The target is ribosomal RNA small subunit methyltransferase G from Mycoplasmatota.

Target sequence: MDNNKLFKYANLVFEYNQKKNITGFKTLDEIIEQGINDSIISFDQSQYINIDFGNKYIADIGAGAGFPSLPSLIKNNNFNLTIIEGMQSRCDFLNSVKNELSIDKLRIINSRAEKTKNLSNTFDIVCARAVSSIKNMFMLCHHLLKPGGLFYLLKGRNYQSEIEEFFSIFPEQKENIQVHEYKNVNNEMSYIVLIRKNTKTPSNWPLSWKIIQNF

Starting binder sequence: MSDDIISADRAEQLRLWIERLGAPAEEEAGTIETSSGRTVREDLRDGTLLEKDAELFRAWFRASQRLLERRAR

The predicted pose of the binder on its target:
């Protein structure tokens, strides 16, 4: 484990966030607890749900400062990570972290998720924290997953209403979804919504973000 | 957070804090590298610890202890 790199990463997040707003976590305590440790706990849940991240290709959508995936990559260095992030300042930060901490398995793509058709069927896992609803993430990122790939979506207390929305639009997906409950860094209930890709991505997906939001 | 060297008073407060918390805190101080590339213990000993690194170390160790307590339950 590389606690020195995580320690340096925490400082890099804090210092950069003073100049550019790359995360809502304003204090060192928040960055370490709510950003880093909570992210690691969420990825550690894979051990309890029979998901092995080892040597997998993982996309993290809208990770901002690198949450939830980058802390676990820094700690374990055992998977290939692509962060797809639309904001230039966040991508600049992530590239500086990659270079300063020599994180060879990290790739940063400065793009909106709906503009990544060239990455279709690339990833074993697509993950996100606090980006958008389950329905929106499904439509936005379905193309990124290999056949048989998996969504790994971090959700809070509103996950049930998001699942209901998702099923109202995609009732056929009921058999492809699983929910894992766990205690987050604050010892509060949190959820990972897992969705298996069992069908081909519609040829006209990803649709524009405006269409997805109103779907 | 400041690139200034921590005041002598704040350095003493940190040293006493580490001592009060015992072996786990002493081990982390000897392991965690500051922005200088040296350990917290080395920078503290030599009077070169930056205020930003001292504050980061405090936050880091508090979080580490909470995490260990959480897993022990």
């Amino acid at each position: 484990m590389d606690n020195n790199k995580l320690f340096k990463y925490a400082n890099l997040v804090f210092e950069y966030n003073q100049k550019k707003n790359i995360t809502g976590f304003k204090t060192l305590d928040e960055i370490i607890e709510q950003g880093i440790n909570d992210s690691i706990i969420s990825f550690d849940q894979s051990q309890y749900i029979n998901i092995d991240f080892g040597n997998k290709y993982i996309a993290d959508i809208g990770a901002g400062a690198g949450f939830p995936s980058l802390p676990s990559l820094i700690k374990n260095n055992n998977f290939n990570l692509t962060i797809i992030e639309g904001m230039q300042s966040r991508c600049d930060f992530l590239n500086s972290v990659k270079n300063e901490l020599s994180i060879d398995k990290l790739r940063i793509i400065n793009s909106r998720a709906e503009k990544t058709k060239n990455l279709s069927n690339t990833f074993d896992i697509v993950c996100a924290r606090a980006v958008s609803s389950i329905k929106n993430m499904f439509m936005l990122c379905h193309h990124l997953l290999k056949p048989g790939g998996l969504f790994y979506l971090l959700k809070g207390r509103n996950y049930q209403s998001e699942i209901e929305e998702f099923f109202s639009i995609f009732p056929e997906q009921k058999e492809n979804i699983q929910v894992h409950e766990y205690k987050n860094v604050n010892n509060e209930m949190s959820y990972i919504v897992l969705i298996r890709k069992n069908t081909k991505t519609p040829s006209n997906w990803p649709l524009s973000w405006k269409i997805i939001q109103n779907f | 957070m400041s690139d200034d060297i921590i005041s002598a008073d704040r350095a003493e407060q940190l040293r006493l804090w580490i001592e009060r918390l015992g072996a786990p805190a002493e081990e982390e101080a000897g392991t965690i590298e500051t922005s200088s590339g040296r350990t917290v213990r080395e920078d503290l000993r030599d009077g070169t610890l930056l205020e930003k690194d001292a504050e980061l170390f405090r936050a880091w160790f508090r979080a580490s202890q909470r995490l260990l307590e959480r897993r022990a339950r």

All structures and binding outcomes described here are computed predictions, and none has been measured experimentally.

## Mutant 1: E55F

E55F, in binder helix 4, gives a much poorer predicted binder than the starting parent. The glutamate only grazes target L28. Phenylalanine might seem a better partner for leucine, but the mutant cannot be placed reliably on the target, leaving the cause unclear.

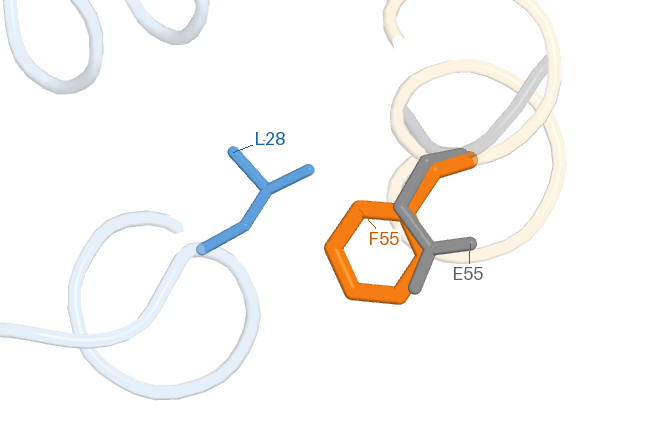
Close-up of E55F with target L28, showing the old side chain in gray, the new one in orange and the target in blue. Only one of the repeated predictions is pictured each time, with dashes for its possible hydrogen bonds; the text follows the consensus of the predictions, so the two can differ.

## Mutant 2: S64Q

Predicted binding is improved by S64Q in helix 4. Serine makes no consistent target contact, whereas the longer glutamine just reaches target N37. Its amide may suit this polar neighbor, although so light a contact is only a partial explanation. This mutant becomes the parent.

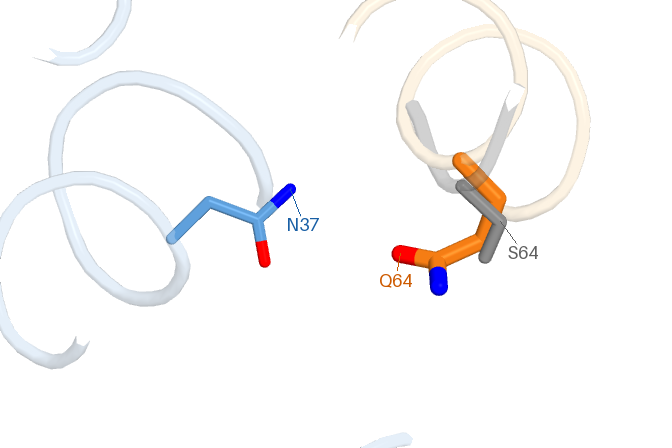
S64Q is shown with target N37.

## Mutant 3: E33K and L56V

Together, E33K in a binder loop and L56V in helix 4 are computed to be unfavorable. Lysine keeps the backbone hydrogen bond to target N4 but loses the salt bridge to target K8. Valine, like leucine, lies against target F7, N11 and L28. The charge reversal is a plausible cause, but its effect is not isolated, and neither mutation is kept.

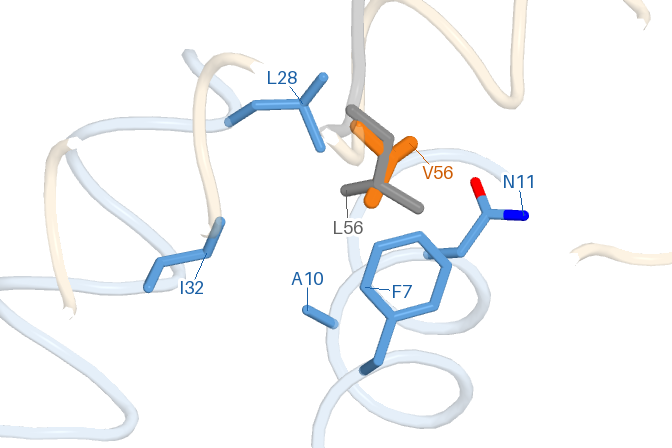
L56V is shown with target F7, A10, N11, L28 and I32.

## Mutant 4: R66E

The helix 4 mutation R66E is predicted to be severely damaging. The parent's arginine rests against target E33 and forms a salt bridge with it. The mutant has no dependable modelled complex, possibly because glutamate turns that attraction into repulsion.

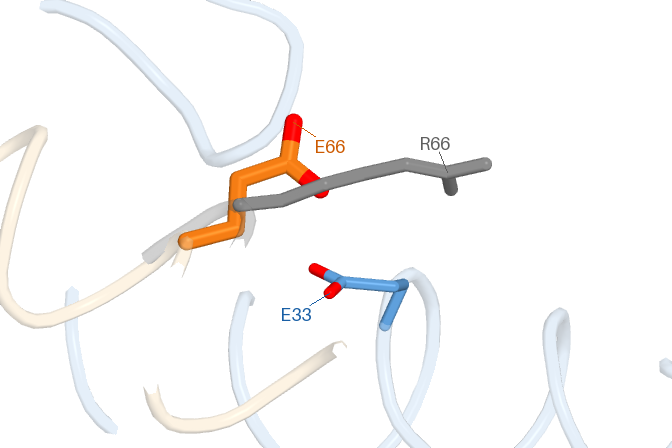
R66E is shown with target E33.

## Mutant 5: A63H

For A63H, also in helix 4, the predicted effect is negative. Histidine retains alanine's contact with target I32 and adds hydrogen bonds to target D29 and E33, plus a backbone hydrogen bond with target N37. However, binder K52 loses its salt bridge to target E15, and binder W60 loses contact with target N3. The bulkier ring may shift the helix at a net cost.

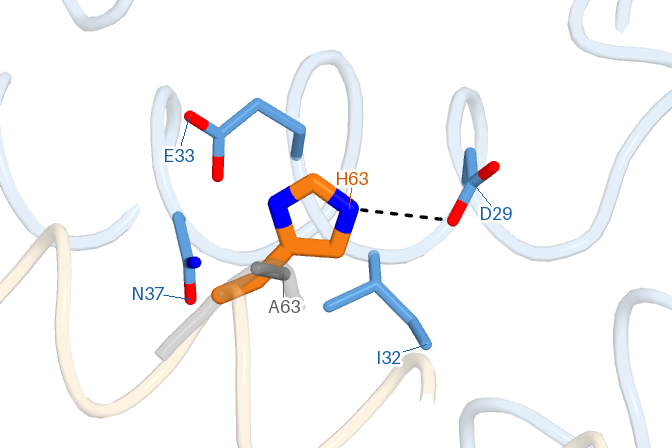
A63H is shown with target D29, I32, E33 and N37.

## Mutant 6: L67T

Predicted binding is reduced by L67T, a turn further along the helix. Leucine brushes target N37 and I41, while threonine reaches only N37. The smaller, polar side chain may cover this surface less well, and a new salt bridge between binder R70 and target E33 apparently does not compensate.

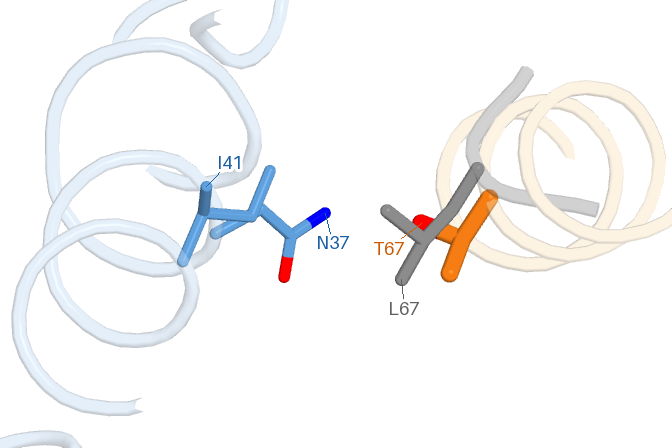
L67T is shown with target N37 and I41.

## Mutant 7: L56V and W60F

Combining L56V and W60F in helix 4 is computed to be highly unfavorable. In the parent, L56 contacts target F7, N11 and L28, and W60 spans target N3, L6, F7 and I32. No reliable binding arrangement emerges for the mutant. Shrinking both side chains probably leaves this largely hydrophobic patch underfilled.

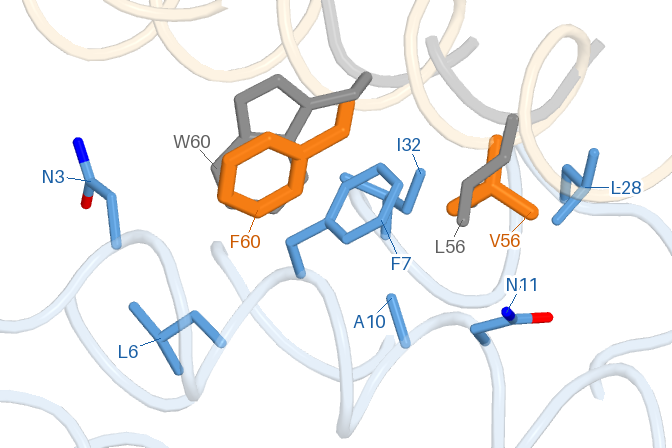
L56V and W60F are shown with target residues including L6, F7, L28 and I32.

## Mutant 8: I32V

The binder loop mutation I32V yields a better predicted binder. Isoleucine touches target N3 and F7, whereas valine keeps only the F7 contact. A smaller hydrophobic group may let the loop settle more comfortably, though the contacts do not establish this. I32V joins S64Q in the parent.

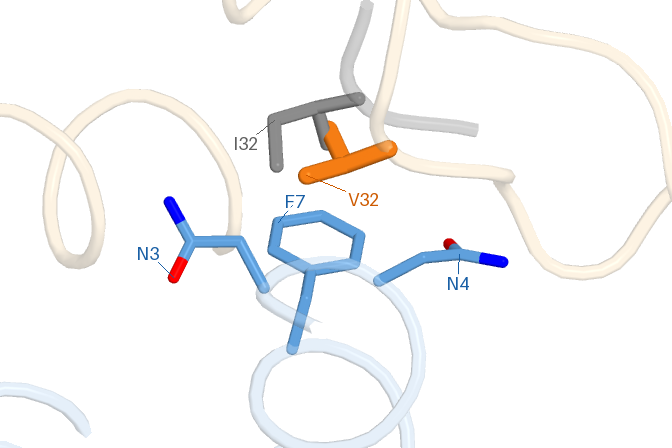
Binder I32V is shown with target N3, N4 and F7.

## Mutant 9: A25G

A25G, in helix 2, sharply reduces predicted binding. Neither residue has a persistent target contact, although binder R66 no longer packs against target E33 in the mutant. Glycine tends to destabilize helices, so the effect may be indirect, through the binder's fold.

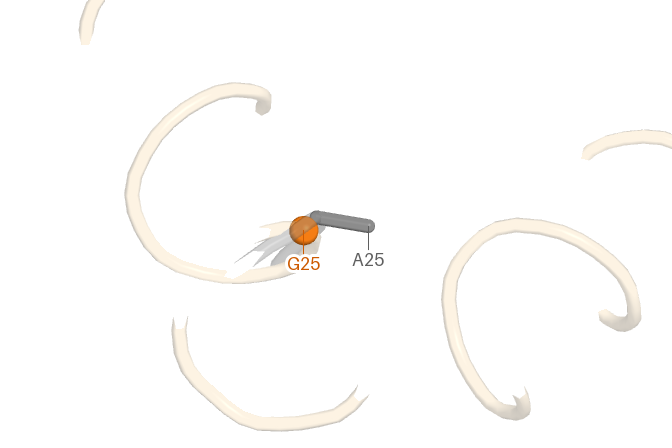
A25G is shown, with no target residue near enough to draw.

## Mutant 10: I5P

Predicted binding is essentially unchanged by I5P, in a loop near the binder's N-terminus. Neither side chain engages the target, and a loop can plausibly accommodate proline. Packing between binder R66 and target E33 is lost here too, suggesting that this loss alone does not explain A25G. The parent retains I5.

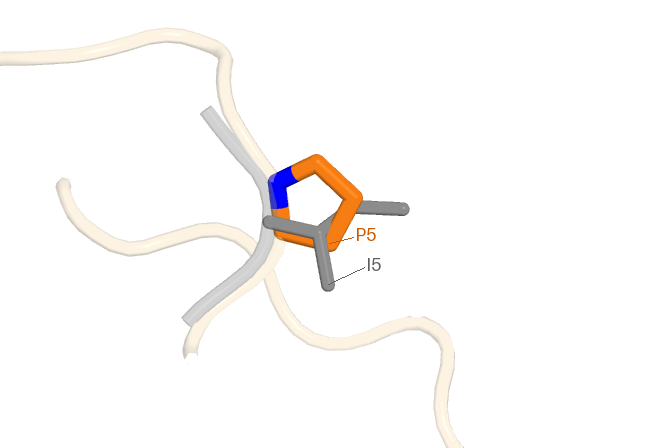
I5P is shown, with no target residue in range.

## Mutant 11: E33P and R73S

The loop mutations E33P and R73S have a strongly negative predicted effect. Proline sits against target N4, F7 and K8 but lacks glutamate's salt bridge to K8 and backbone hydrogen bond to N4, the latter perhaps because it has no backbone NH. Serine gives up a faint contact with target N187, and the salt bridge from binder K52 to target E15 also disappears. These polar losses may explain the result, and both mutations are discarded.

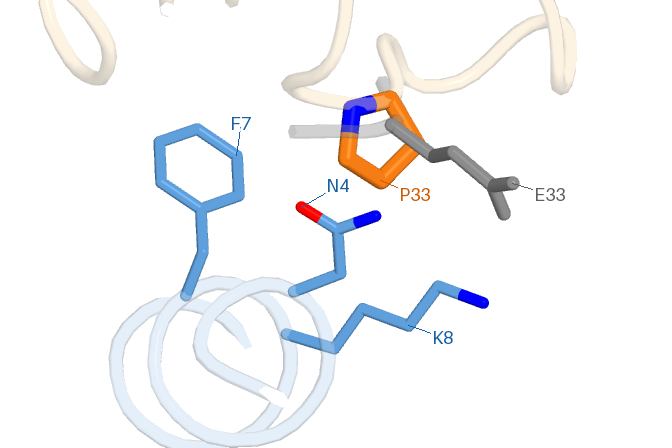
Binder E33P is shown with target N4, F7 and K8.

## Mutant 12: F57M and R62E

F57M with R62E, both in helix 4, is predicted to be advantageous. Methionine preserves the contact with target F7. Position 62 loses its salt bridge to target D29, but binder R58 takes over that pairing. Binder E55 and E62 now lie near the like-charged D29, and binder K52 loses its bridge to target E15. The new pairing or methionine's flexibility may outweigh these costs, though neither mutation can be credited alone. Both enter the parent.

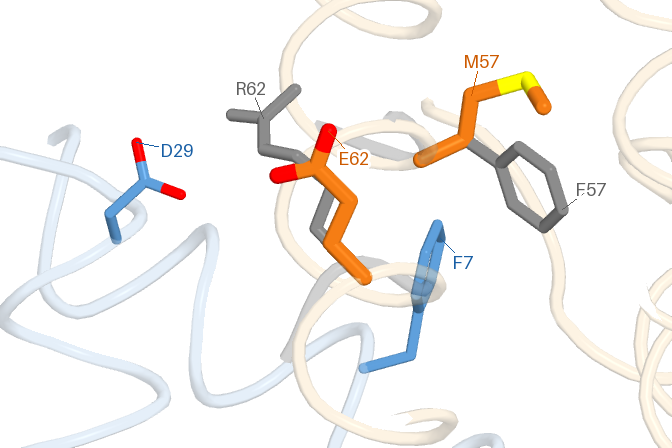
F57M and R62E are shown with target F7 and D29.

## Mutant 13: A59S

A59S, in helix 4, produces a far poorer predicted binder. Alanine's methyl group rests on target L28, and with serine the binder's placement becomes uncertain. A hydroxyl is probably costly to bury against this nonpolar side chain.

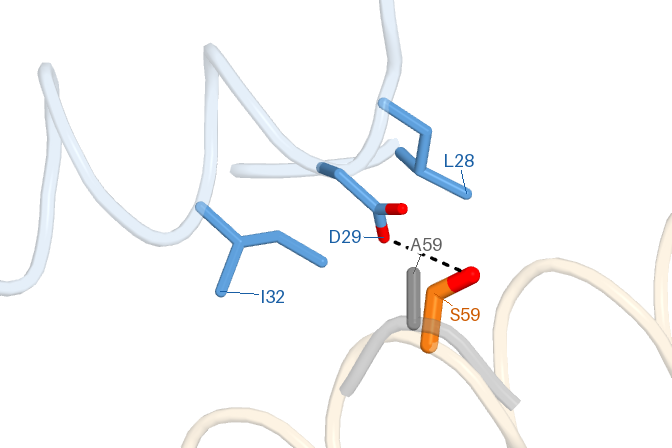
A59S is shown with target L28, D29 and I32.

## Mutant 14: E28V and E33R

Predicted binding is greatly reduced when E28V in helix 2 accompanies the loop mutation E33R. Valine trades a hydrogen bond to target N3 for packing against target F7, and binder W60 also loses N3. Arginine keeps none of glutamate's contacts with target N4 and K8, perhaps because K8 repels it. Either mutation could contribute, and neither is retained.

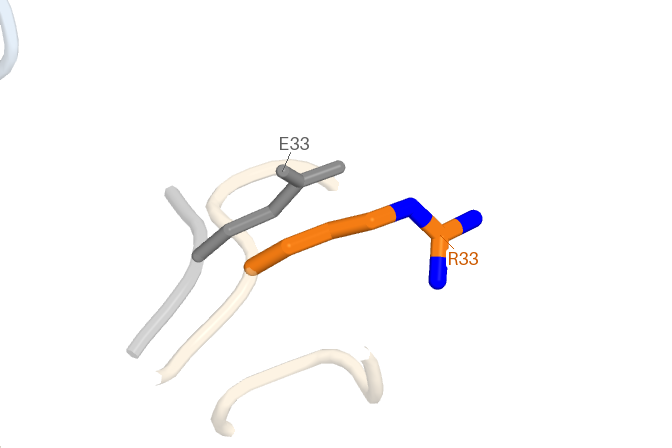
Binder E33R is shown with the old binder overlaid on the new pose and no target residue near enough to draw.

## Mutant 15: E62R and L67Y

The helix 4 pair E62R and L67Y is computed to be very unfavorable. The restored arginine reclaims target D29 from binder R58. Tyrosine loses leucine's contact with target N37, and binder R70 loses its hydrogen bond to the backbone of target K183. The ring may fit poorly, but its effect cannot be separated from the reversion.

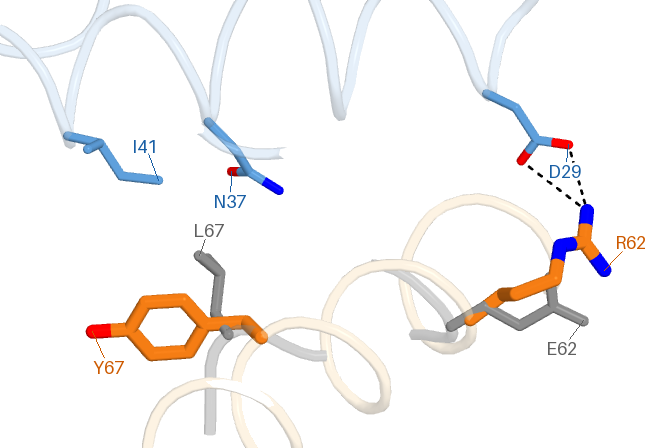
E62R and L67Y are shown with target D29, N37 and I41.

## Mutant 16: L56I and R58G

L56I and R58G, both in helix 4, are jointly predicted to be highly damaging. Isoleucine still meets target F7, N11 and L28, but glycine removes the salt bridge to target D29, and binder L67 shifts from target N37 to I41. The lost charge pair and the lower helix propensity of both new residues are plausible causes.

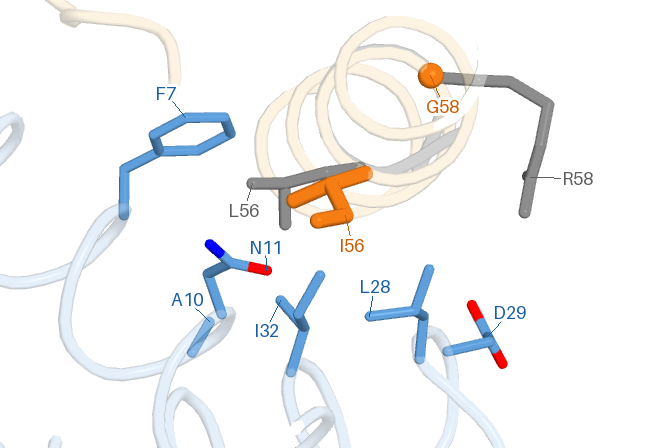
L56I and R58G are shown with target residues including F7, N11, L28 and D29.

## Mutant 17: V32D

The predicted effect of the loop mutation V32D is large and negative. Aspartate still touches target F7, but binder E33 loses its backbone hydrogen bond and packing with target N4, and binder W60 loses target N3. A charge against the aromatic ring probably unsettles the loop.

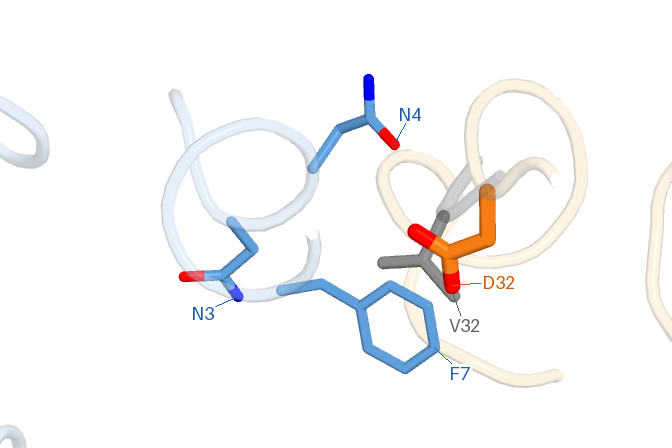
Binder V32D is shown with target N3, N4 and F7.

## Final design

The best design is mutant 12, which carries I32V, F57M, R62E and S64Q. It is a far better predicted binder than the starting design, and its interface is modelled with confidence.

Final binder sequence: MSDDIISADRAEQLRLWIERLGAPAEEEAGTVETSSGRTVREDLRDGTLLEKDAELMRAWFEAQQRLLERRAR

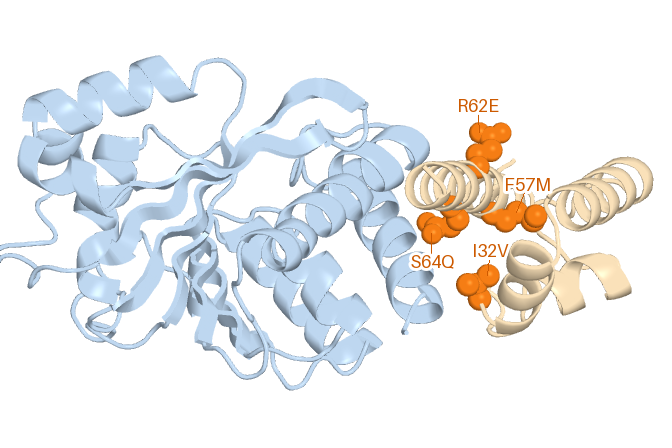
The final complex is shown with the target in pale blue, the binder in pale orange and side chains that differ from the start as orange spheres.

## What the target wants from a binder

The predictions favor a hydrophobic face over target F7, L28 and I32. Binder L56, M57 and W60 supply the bulk, A59 and A63 provide small nonpolar groups, and V32 meets target F7 from the loop. Near target N37, the preferred binder residues are glutamine at 64 and leucine at 67.

Around this core, the favored design matches the target's charges, pairing binder E33 with target K8, binder R58 with target D29, and binder R66 with target E33. Hydrogen bonds link binder E28 to target N3, binder E33 to target N4, and binder R70 to the backbone of target K183 and N184.

The predictions argue against binder substitutions that put aspartate at 32, phenylalanine at 55, a hydroxyl at 59 or 67, bulk at 63, negative charge at 66, or glycine in a helix. Replacing binder E33 or shrinking L56 and W60 also appears unfavorable, although that evidence comes only from combined mutations.